# Substitutions in a minibinder against an HhH-GPD domain-containing protein

The target was a bacterial HhH-GPD domain-containing protein.

Target sequence: MFPRIDENEIKNFRKSIIKWGKINSSYFPWRKTHNKWHALVSEIMLQRTNANQVLPVYKEFCKKYKKPEDLLKCKRERLFKKLGLHWREKQIIKLAKYLTGKDIPKSKANLLKLPAVGNYITSAYRSLHLEIRDVLIDSNIVRIFGRYFGFETDGETRRKKWFIQLAGKLTPKRKFREYNYALLDFSRIICKPKPKCQLCFLSKKCKYFKLIL

Starting binder sequence: MSERERLFRALVVLYLEELLEQGYVSRGGVVDEELEERFVLYAREFYGFSEEEARRLFRKFAREVLARQ

The predicted pose of the binder on its target:
Amino acid sequence: MFPRIDENEIKNFRKSIIKWGKINSSYFPWRKTHNKWHALVSEIMLQRTNANQVLPVYKEFCKKYKKPEDLLKCKRERLFKKLGLHWREKQIIKLAKYLTGKDIPKSKANLLKLPAVGNYITSAYRSLHLEIRDVLIDSNIVRIFGRYFGFETDGETRRKKWFIQLAGKLTPKRKFREYNYALLDFSRIICKPKPKCQLCFLSKKCKYFKLIL
Amino acid sequence: MSERERLFRALVVLYLEELLEQGYVSRGGVVDEELEERFVLYAREFYGFSEEEARRLFRKFAREVLARQ
């Protein structure tokens, strides 16, 4: 059911998440790169893979492959095998072939045409690496919003118009990059599938925490 | 140990485990000043600890956490 959430709740949630993230943000190198090829590939690597498992692979990738063309020139199987990301190799190779001689697109429509790039990676690339406002939606964000604002969720919630609208309202017009990173970090560190509610700075107003008291 | 101190210790453990995984601190090492100051700010702004108390407790518990395998 579509929850009624007033403007003050939205403002307070955004402010608290950003404040927490300023202090607790992770220091992953893909967050600091100016190389857009590396940034895009990092988002693909992070799909269903723990950030700490990605870290050594990302570092080695960035040393060897400055541009998409570089990935096509040399033996790759040793790197991906050794570093445990073989399931992504075919996808990243297809992407490299597609991007050879081209700039990475910035628009949502054109990013969605790229191999291995769906709705989540498009929004992550734009908001986290291009500073173009976009809204992150994945199962972790559905979990956070469902718990905090007190609505039921399932595998289809992320595609519902009302949820997409809610996620959009919660994403600030400025500082959306900081907000999006903070949400990802919050979902990984505190509001996990088994949540650490006793350590959660949102617990006083969290509907989920009130129910489990 | 008090309830407040147990909470503080759990927050320190969580904070340092993230930094260990990312390689910003090492077992048997010390936490640099910037990372300590960041945690002190967190404890003060979110949990109402005084700066002096947060610094004292952070140094105590960080030493304990980083001494473990």

All structures and effects of sequence changes were computational predictions, not measurements.

## 1. L7→Q and A10→R

With L7→Q and A10→R in place, the binder was predicted to fall far short of the starting design. In the binder's first helix, A10 had rested against target L199, while L7 grazed target Q198 and L199. The variant could not be placed reliably on the target. Polar side chains probably suited that leucine poorly, though neither substitution was tested alone.

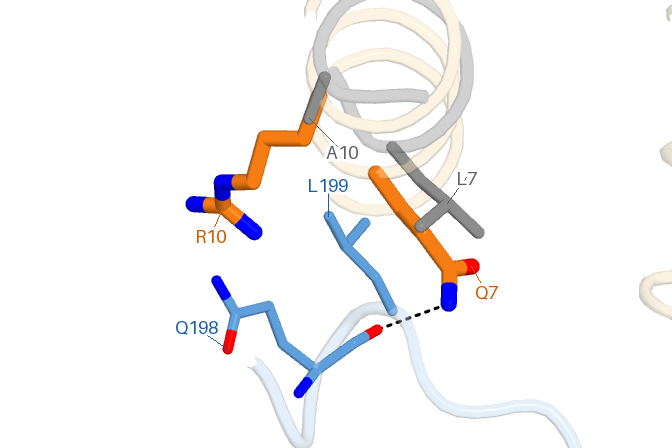
L7→Q and A10→R near target Q198 and L199, with old side chains in gray, new ones in orange and target residues in blue. Only one of the repeated predictions is pictured each time, with dashes for its possible hydrogen bonds; the text follows the consensus of the predictions, so the two can differ.

## 2. Y42→I and Y47→W

Predicted binding by the Y42→I, Y47→W variant trailed that of the starting design. In the second helix, Y42 had hydrogen-bonded to target W20, and Y47 to the backbone of target L199. Both bonds disappeared: I42 lay against target I23 and F201, while W47 found no lasting partner. Binder R38 and L41 also lost their contacts, which a new one between binder Y15 and target I189 apparently could not offset.

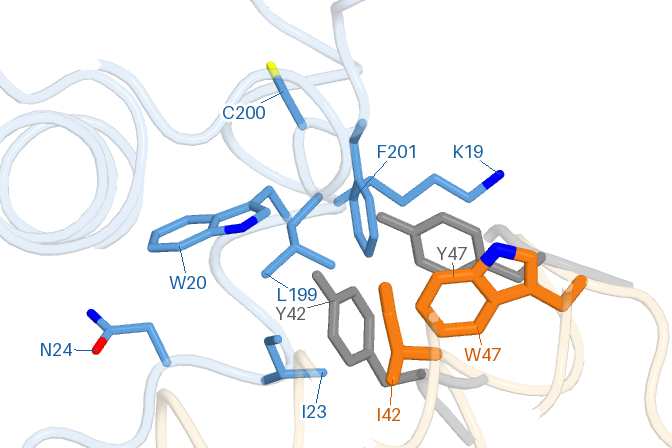
Y42→I and Y47→W with target W20, I23, L199 and F201.

## 3. L19→M and R38→V

The computation for L19→M with R38→V gave much weaker binding than for the starting design. L19 and R38, one on each helix, had both touched target Y27, with R38 adding a hydrogen bond. No dependable binding arrangement remained. Valine's side chain lacks arginine's reach and cannot hydrogen-bond, a plausible cause, but the methionine may also have contributed.

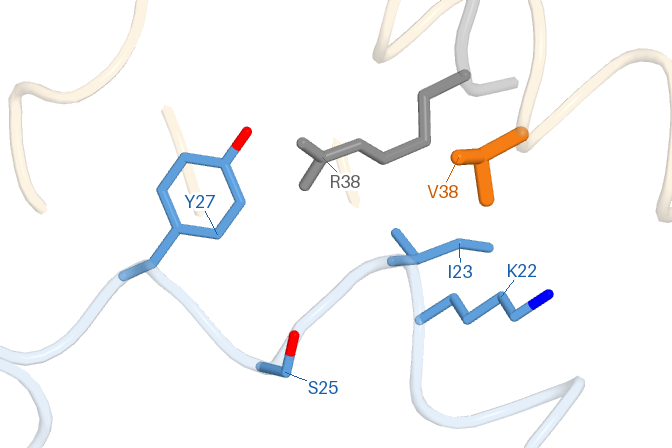
R38→V with target I23, S25 and Y27.

## 4. L35→M and F46→K

For L35→M and F46→K, both in the second helix, the prediction was greatly weakened binding relative to the start. L35 had touched target Y27, and F46 had nestled among target K19, W20, I23 and F201. The variant's position became uncertain. A lysine would bring charge into a largely hydrophobic patch, close to another lysine, although its effect could not be separated from that of M35.

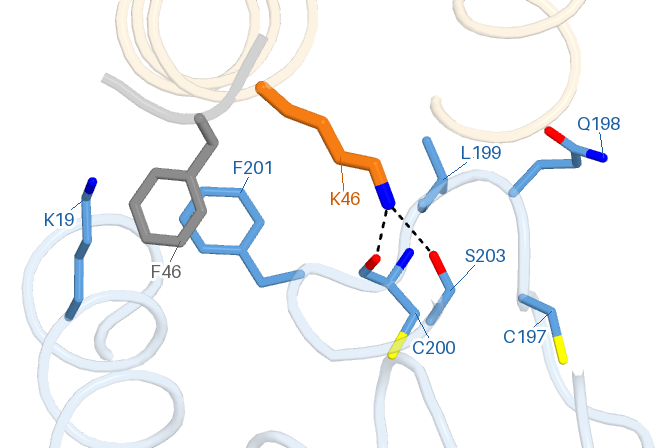
F46→K with target K19, L199 and F201.

## 5. Y42→L

With Y42→L in place, the binder was predicted to roughly match the starting design, which remained the best design so far. Leucine gave up the hydrogen bond to target W20 but lay against target I23 and F201. Binder Y15 took over bonding to W20, and binder L11 reached F201, while binder Y24, F46 and Y47 each lost an interaction. Gains and losses seemed to balance, suggesting that the tyrosine was replaceable.

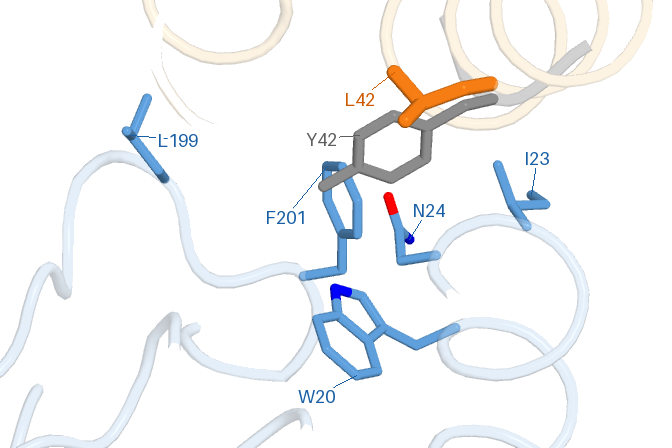
Y42→L with target W20, I23, N24 and F201.

## 6. E21→A

Predicted binding by the E21→A variant surpassed that of the starting design, and the substitution was carried forward. E21, in the first helix, had hydrogen-bonded to target N52, whereas alanine only brushed target N52 and L55. The contacts did not explain the gain. Alanine favors helices, and an exposed hydrogen bond may have been worth little in competition with water.

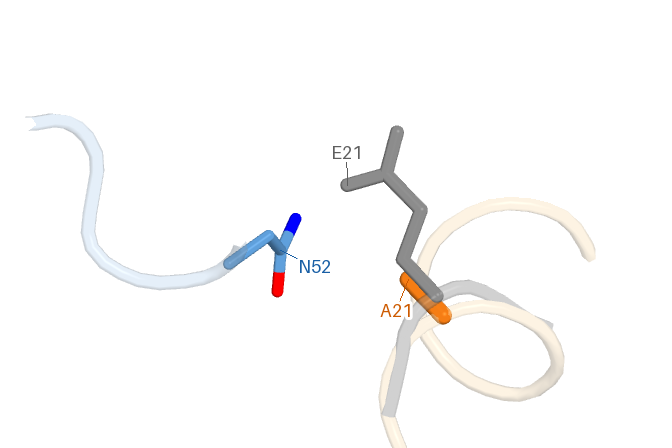
E21→A beside target N52.

## 7. E18→D

The computed result for E18→D was much weaker binding than for the best design so far. From the first helix, E18 had formed a salt bridge with target R188 and leaned on target I189. Aspartate kept the charge but was a methylene shorter, and no convincing complex emerged. In this version of the binder, the shorter reach may have made the pairing harder to form.

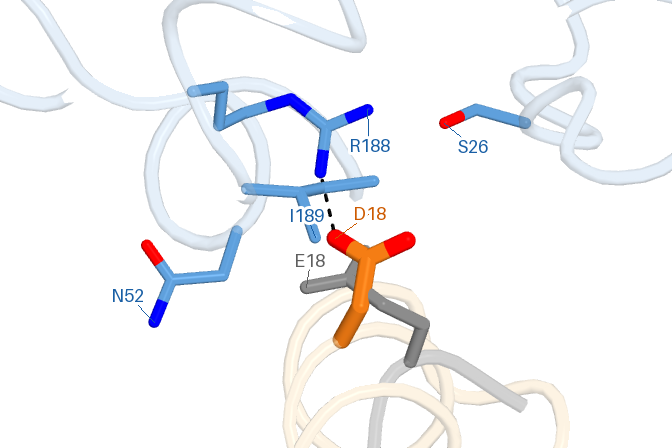
E18→D with target R188 and I189.

## 8. E18→L and Y24→E

Carrying E18→L and Y24→E, the binder was predicted to perform far below the best design so far, with no reliable placement. Leucine could not keep the salt bridge to target R188, and glutamate removed the aromatic ring in the binder's loop that had touched target Y27. Either loss could have been responsible.

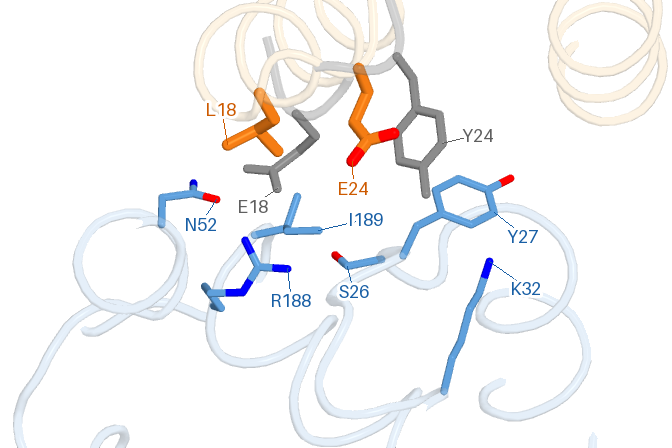
E18→L and Y24→E laid onto the earlier design's pose, with target Y27, R188 and I189.

## 9. L7→V and L14→F

Modelled binding by the L7→V, L14→F variant lagged far behind that of the best design so far, and its docking was uncertain. Along the first helix, L7 had only skimmed target Q198 and L199, while L14 had fitted against target I189 and K196. Both replacements were hydrophobic, so shape may have mattered: phenylalanine could have crowded the site, or branched valine could have unsettled the helix.

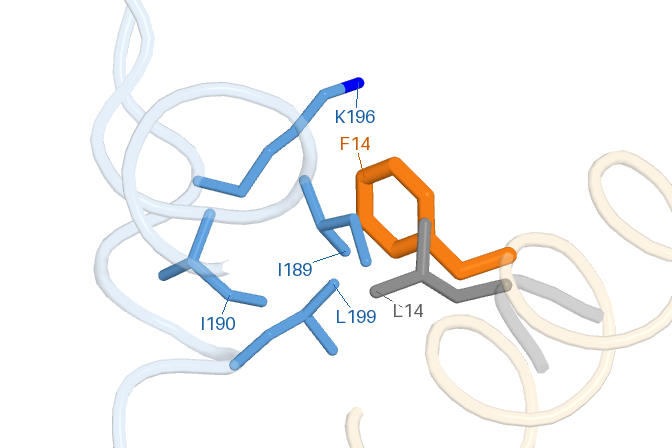
L14→F with target I189, I190, K196 and L199.

## 10. A21→G and Q22→E

Much weaker binding was computed for A21→G with Q22→E, and no clear bound position was found. Late in the first helix, A21 had made only glancing contact, but Q22 had lain against target S26 and F28 and hydrogen-bonded to the backbone of target Y27. Charged glutamate cannot donate a side-chain hydrogen bond as glutamine can, and glycine loosens helices, so both were plausible causes.

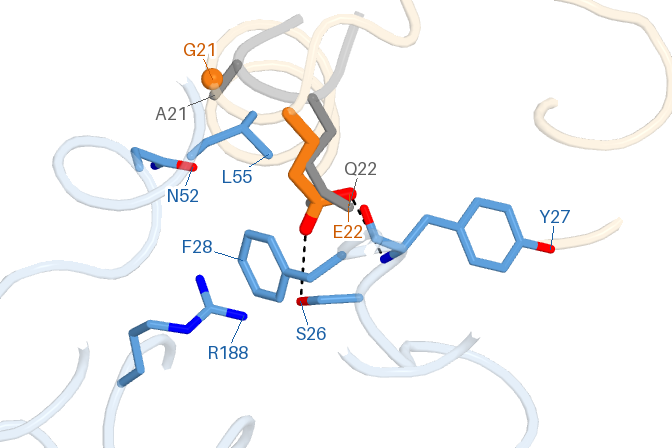
A21→G and Q22→E with target S26, Y27, F28 and N52.

## 11. E45→D

For E45→D, the prediction was essentially unchanged binding relative to the best design so far, and E45 was kept. In the second helix, aspartate still touched target K19 but no longer formed a salt bridge with it, and binder L41 lost contact with target I23. That salt bridge apparently contributed little.

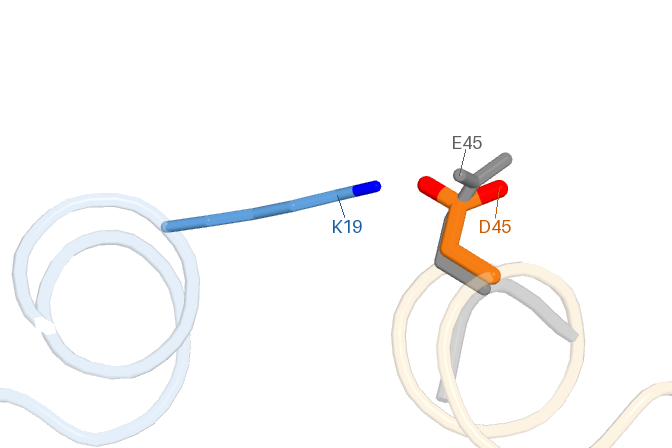
E45→D beside target K19.

## 12. L14→A

With L14→A in place, the binder was predicted to underperform the best design so far by a wide margin. Alanine lacked the bulk that had met target I189 and K196, and the variant had no trustworthy fit. This lone substitution isolated position 14, suggesting that its hydrophobic packing anchored the first helix.

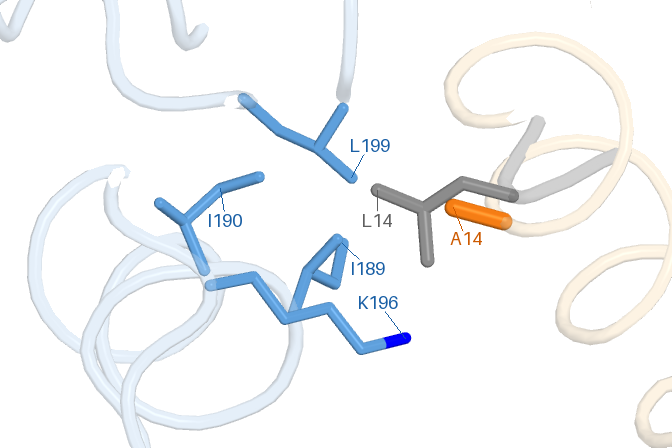
L14→A with target I189, I190, K196 and L199.

## 13. L20→Q and Y42→L

Predicted binding by the L20→Q, Y42→L variant exceeded that of the best design so far, and both substitutions were carried forward. Position 20, in the first helix, had no persistent target contact before or after. L42 stayed against target I23 and N24 but lost the tyrosine's interactions with target W20. Binder E45 gained packing against target I23, and binder Y47 against target L199, while binder Y24 and F46 parted from target Y27 and I23, respectively.

These shifts offered no clear explanation. Y42→L had been neutral alone, but that was before E21→A, so the gain could not be assigned to Q20.

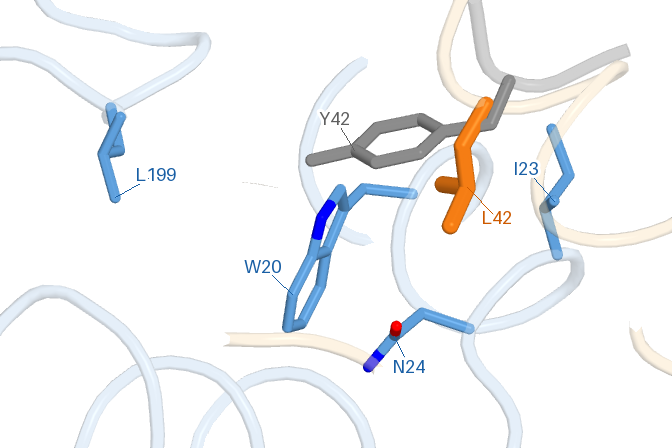
Y42→L with target W20, I23, N24 and L199.

## 14. Q22→F and F46→A

The computation for Q22→F with F46→A gave much weaker binding and no well-defined complex. Phenylalanine at 22 could not reproduce glutamine's hydrogen bond to the backbone of target Y27. Alanine at 46 removed the ring that had met target K19, W20 and F201. Each helix probably lost a foothold, though their shares of the damage were unknown.

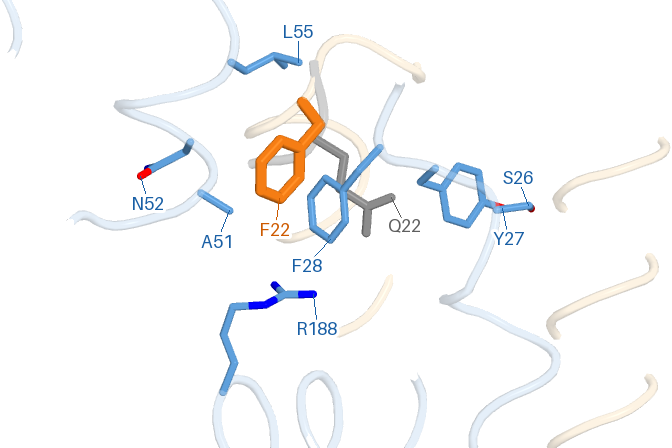
Q22→F with target S26, Y27 and F28.

## 15. E18→D

For E18→D, now made alongside Q20 and L42, the prediction was improved binding relative to the best design so far, and the substitution was carried forward. Aspartate kept both the salt bridge to target R188 and the contact with target I189, so the contacts did not account for the gain.

The same substitution had fared far worse in variant 7. Only L20→Q and Y42→L distinguished the two backgrounds, and they may have let the helices settle where a shorter acid fitted. A substitution's effect could evidently depend on the rest of the sequence.

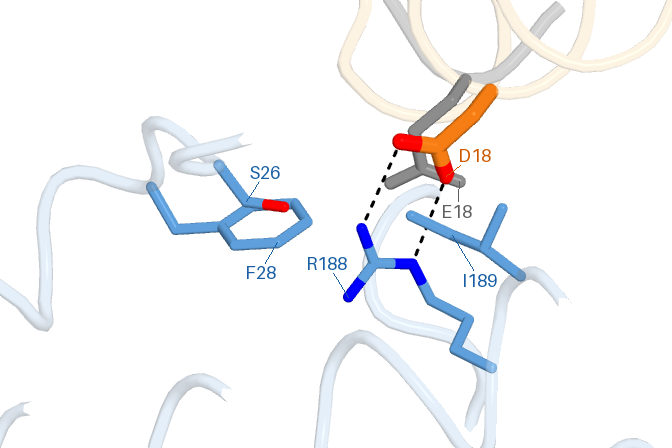
E18→D with target S26, F28, R188 and I189.

## 16. L14→T and V30→T

With L14→T and V30→T in place, the binder was predicted to do far worse than the best design so far. L14 had rested on target I189 and L199; threonine instead touched and hydrogen-bonded to target K196. Loop position 30 had no stable target contact either way. Among other shifts, binder Y15 reached target I189 and binder R38 lost its bond to the backbone of target S25. Lost hydrophobic packing was the likely cause, consistent with L14→A, although T30 could have affected the fold.

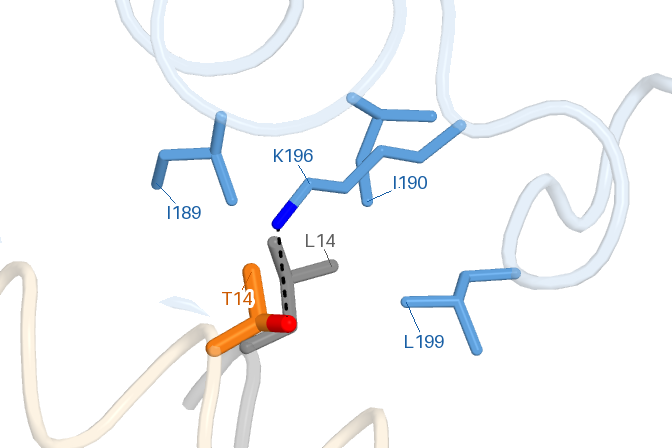
L14→T with target I189, K196 and L199.

## The final design

Variant 15 was the overall best, carrying E18→D, L20→Q, E21→A and Y42→L. Its predicted binding was far better than that of the start, and its interface was modelled with confidence.

Final binder sequence: MSERERLFRALVVLYLEDLQAQGYVSRGGVVDEELEERFVLLAREFYGFSEEEARRLFRKFAREVLARQ

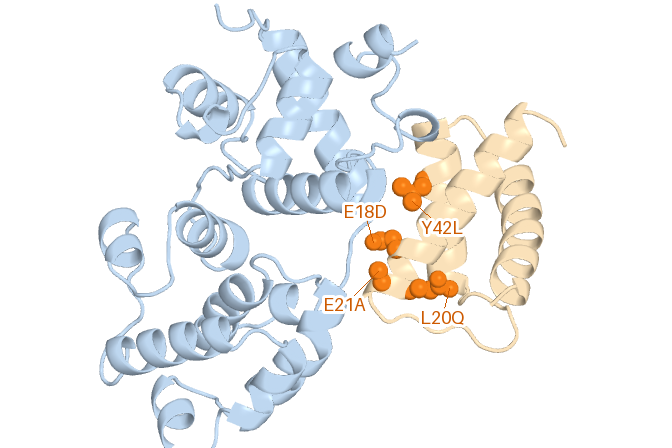
The final complex, with the target in pale blue, the binder in pale orange and side chains that differ from the start as orange spheres.

## What this target wants from a binder

On the first helix, the predictions favored nonpolar L7, A10 and L11 against target L199, and especially leucine at 14 against target I189 and L199. They favored an acid at 18 facing target R188, with aspartate preferred only once Q20 and L42 were present. Alanine beat glutamate at 21, and glutamine at 22 supplied a hydrogen bond to the backbone of target Y27.

On the second helix, the favored design kept aromatic F46 against target K19, W20 and F201, with R38 and Y47 bonding to the target backbone. Position 42 accepted leucine, and 45 tolerated either acid.

The predictions argued most directly against shrinking binder L14. They also disfavored polar residues at 7 and 10, removing the charge at 18, and replacing Q22, R38, F46 or Y47, although that evidence came only from paired substitutions.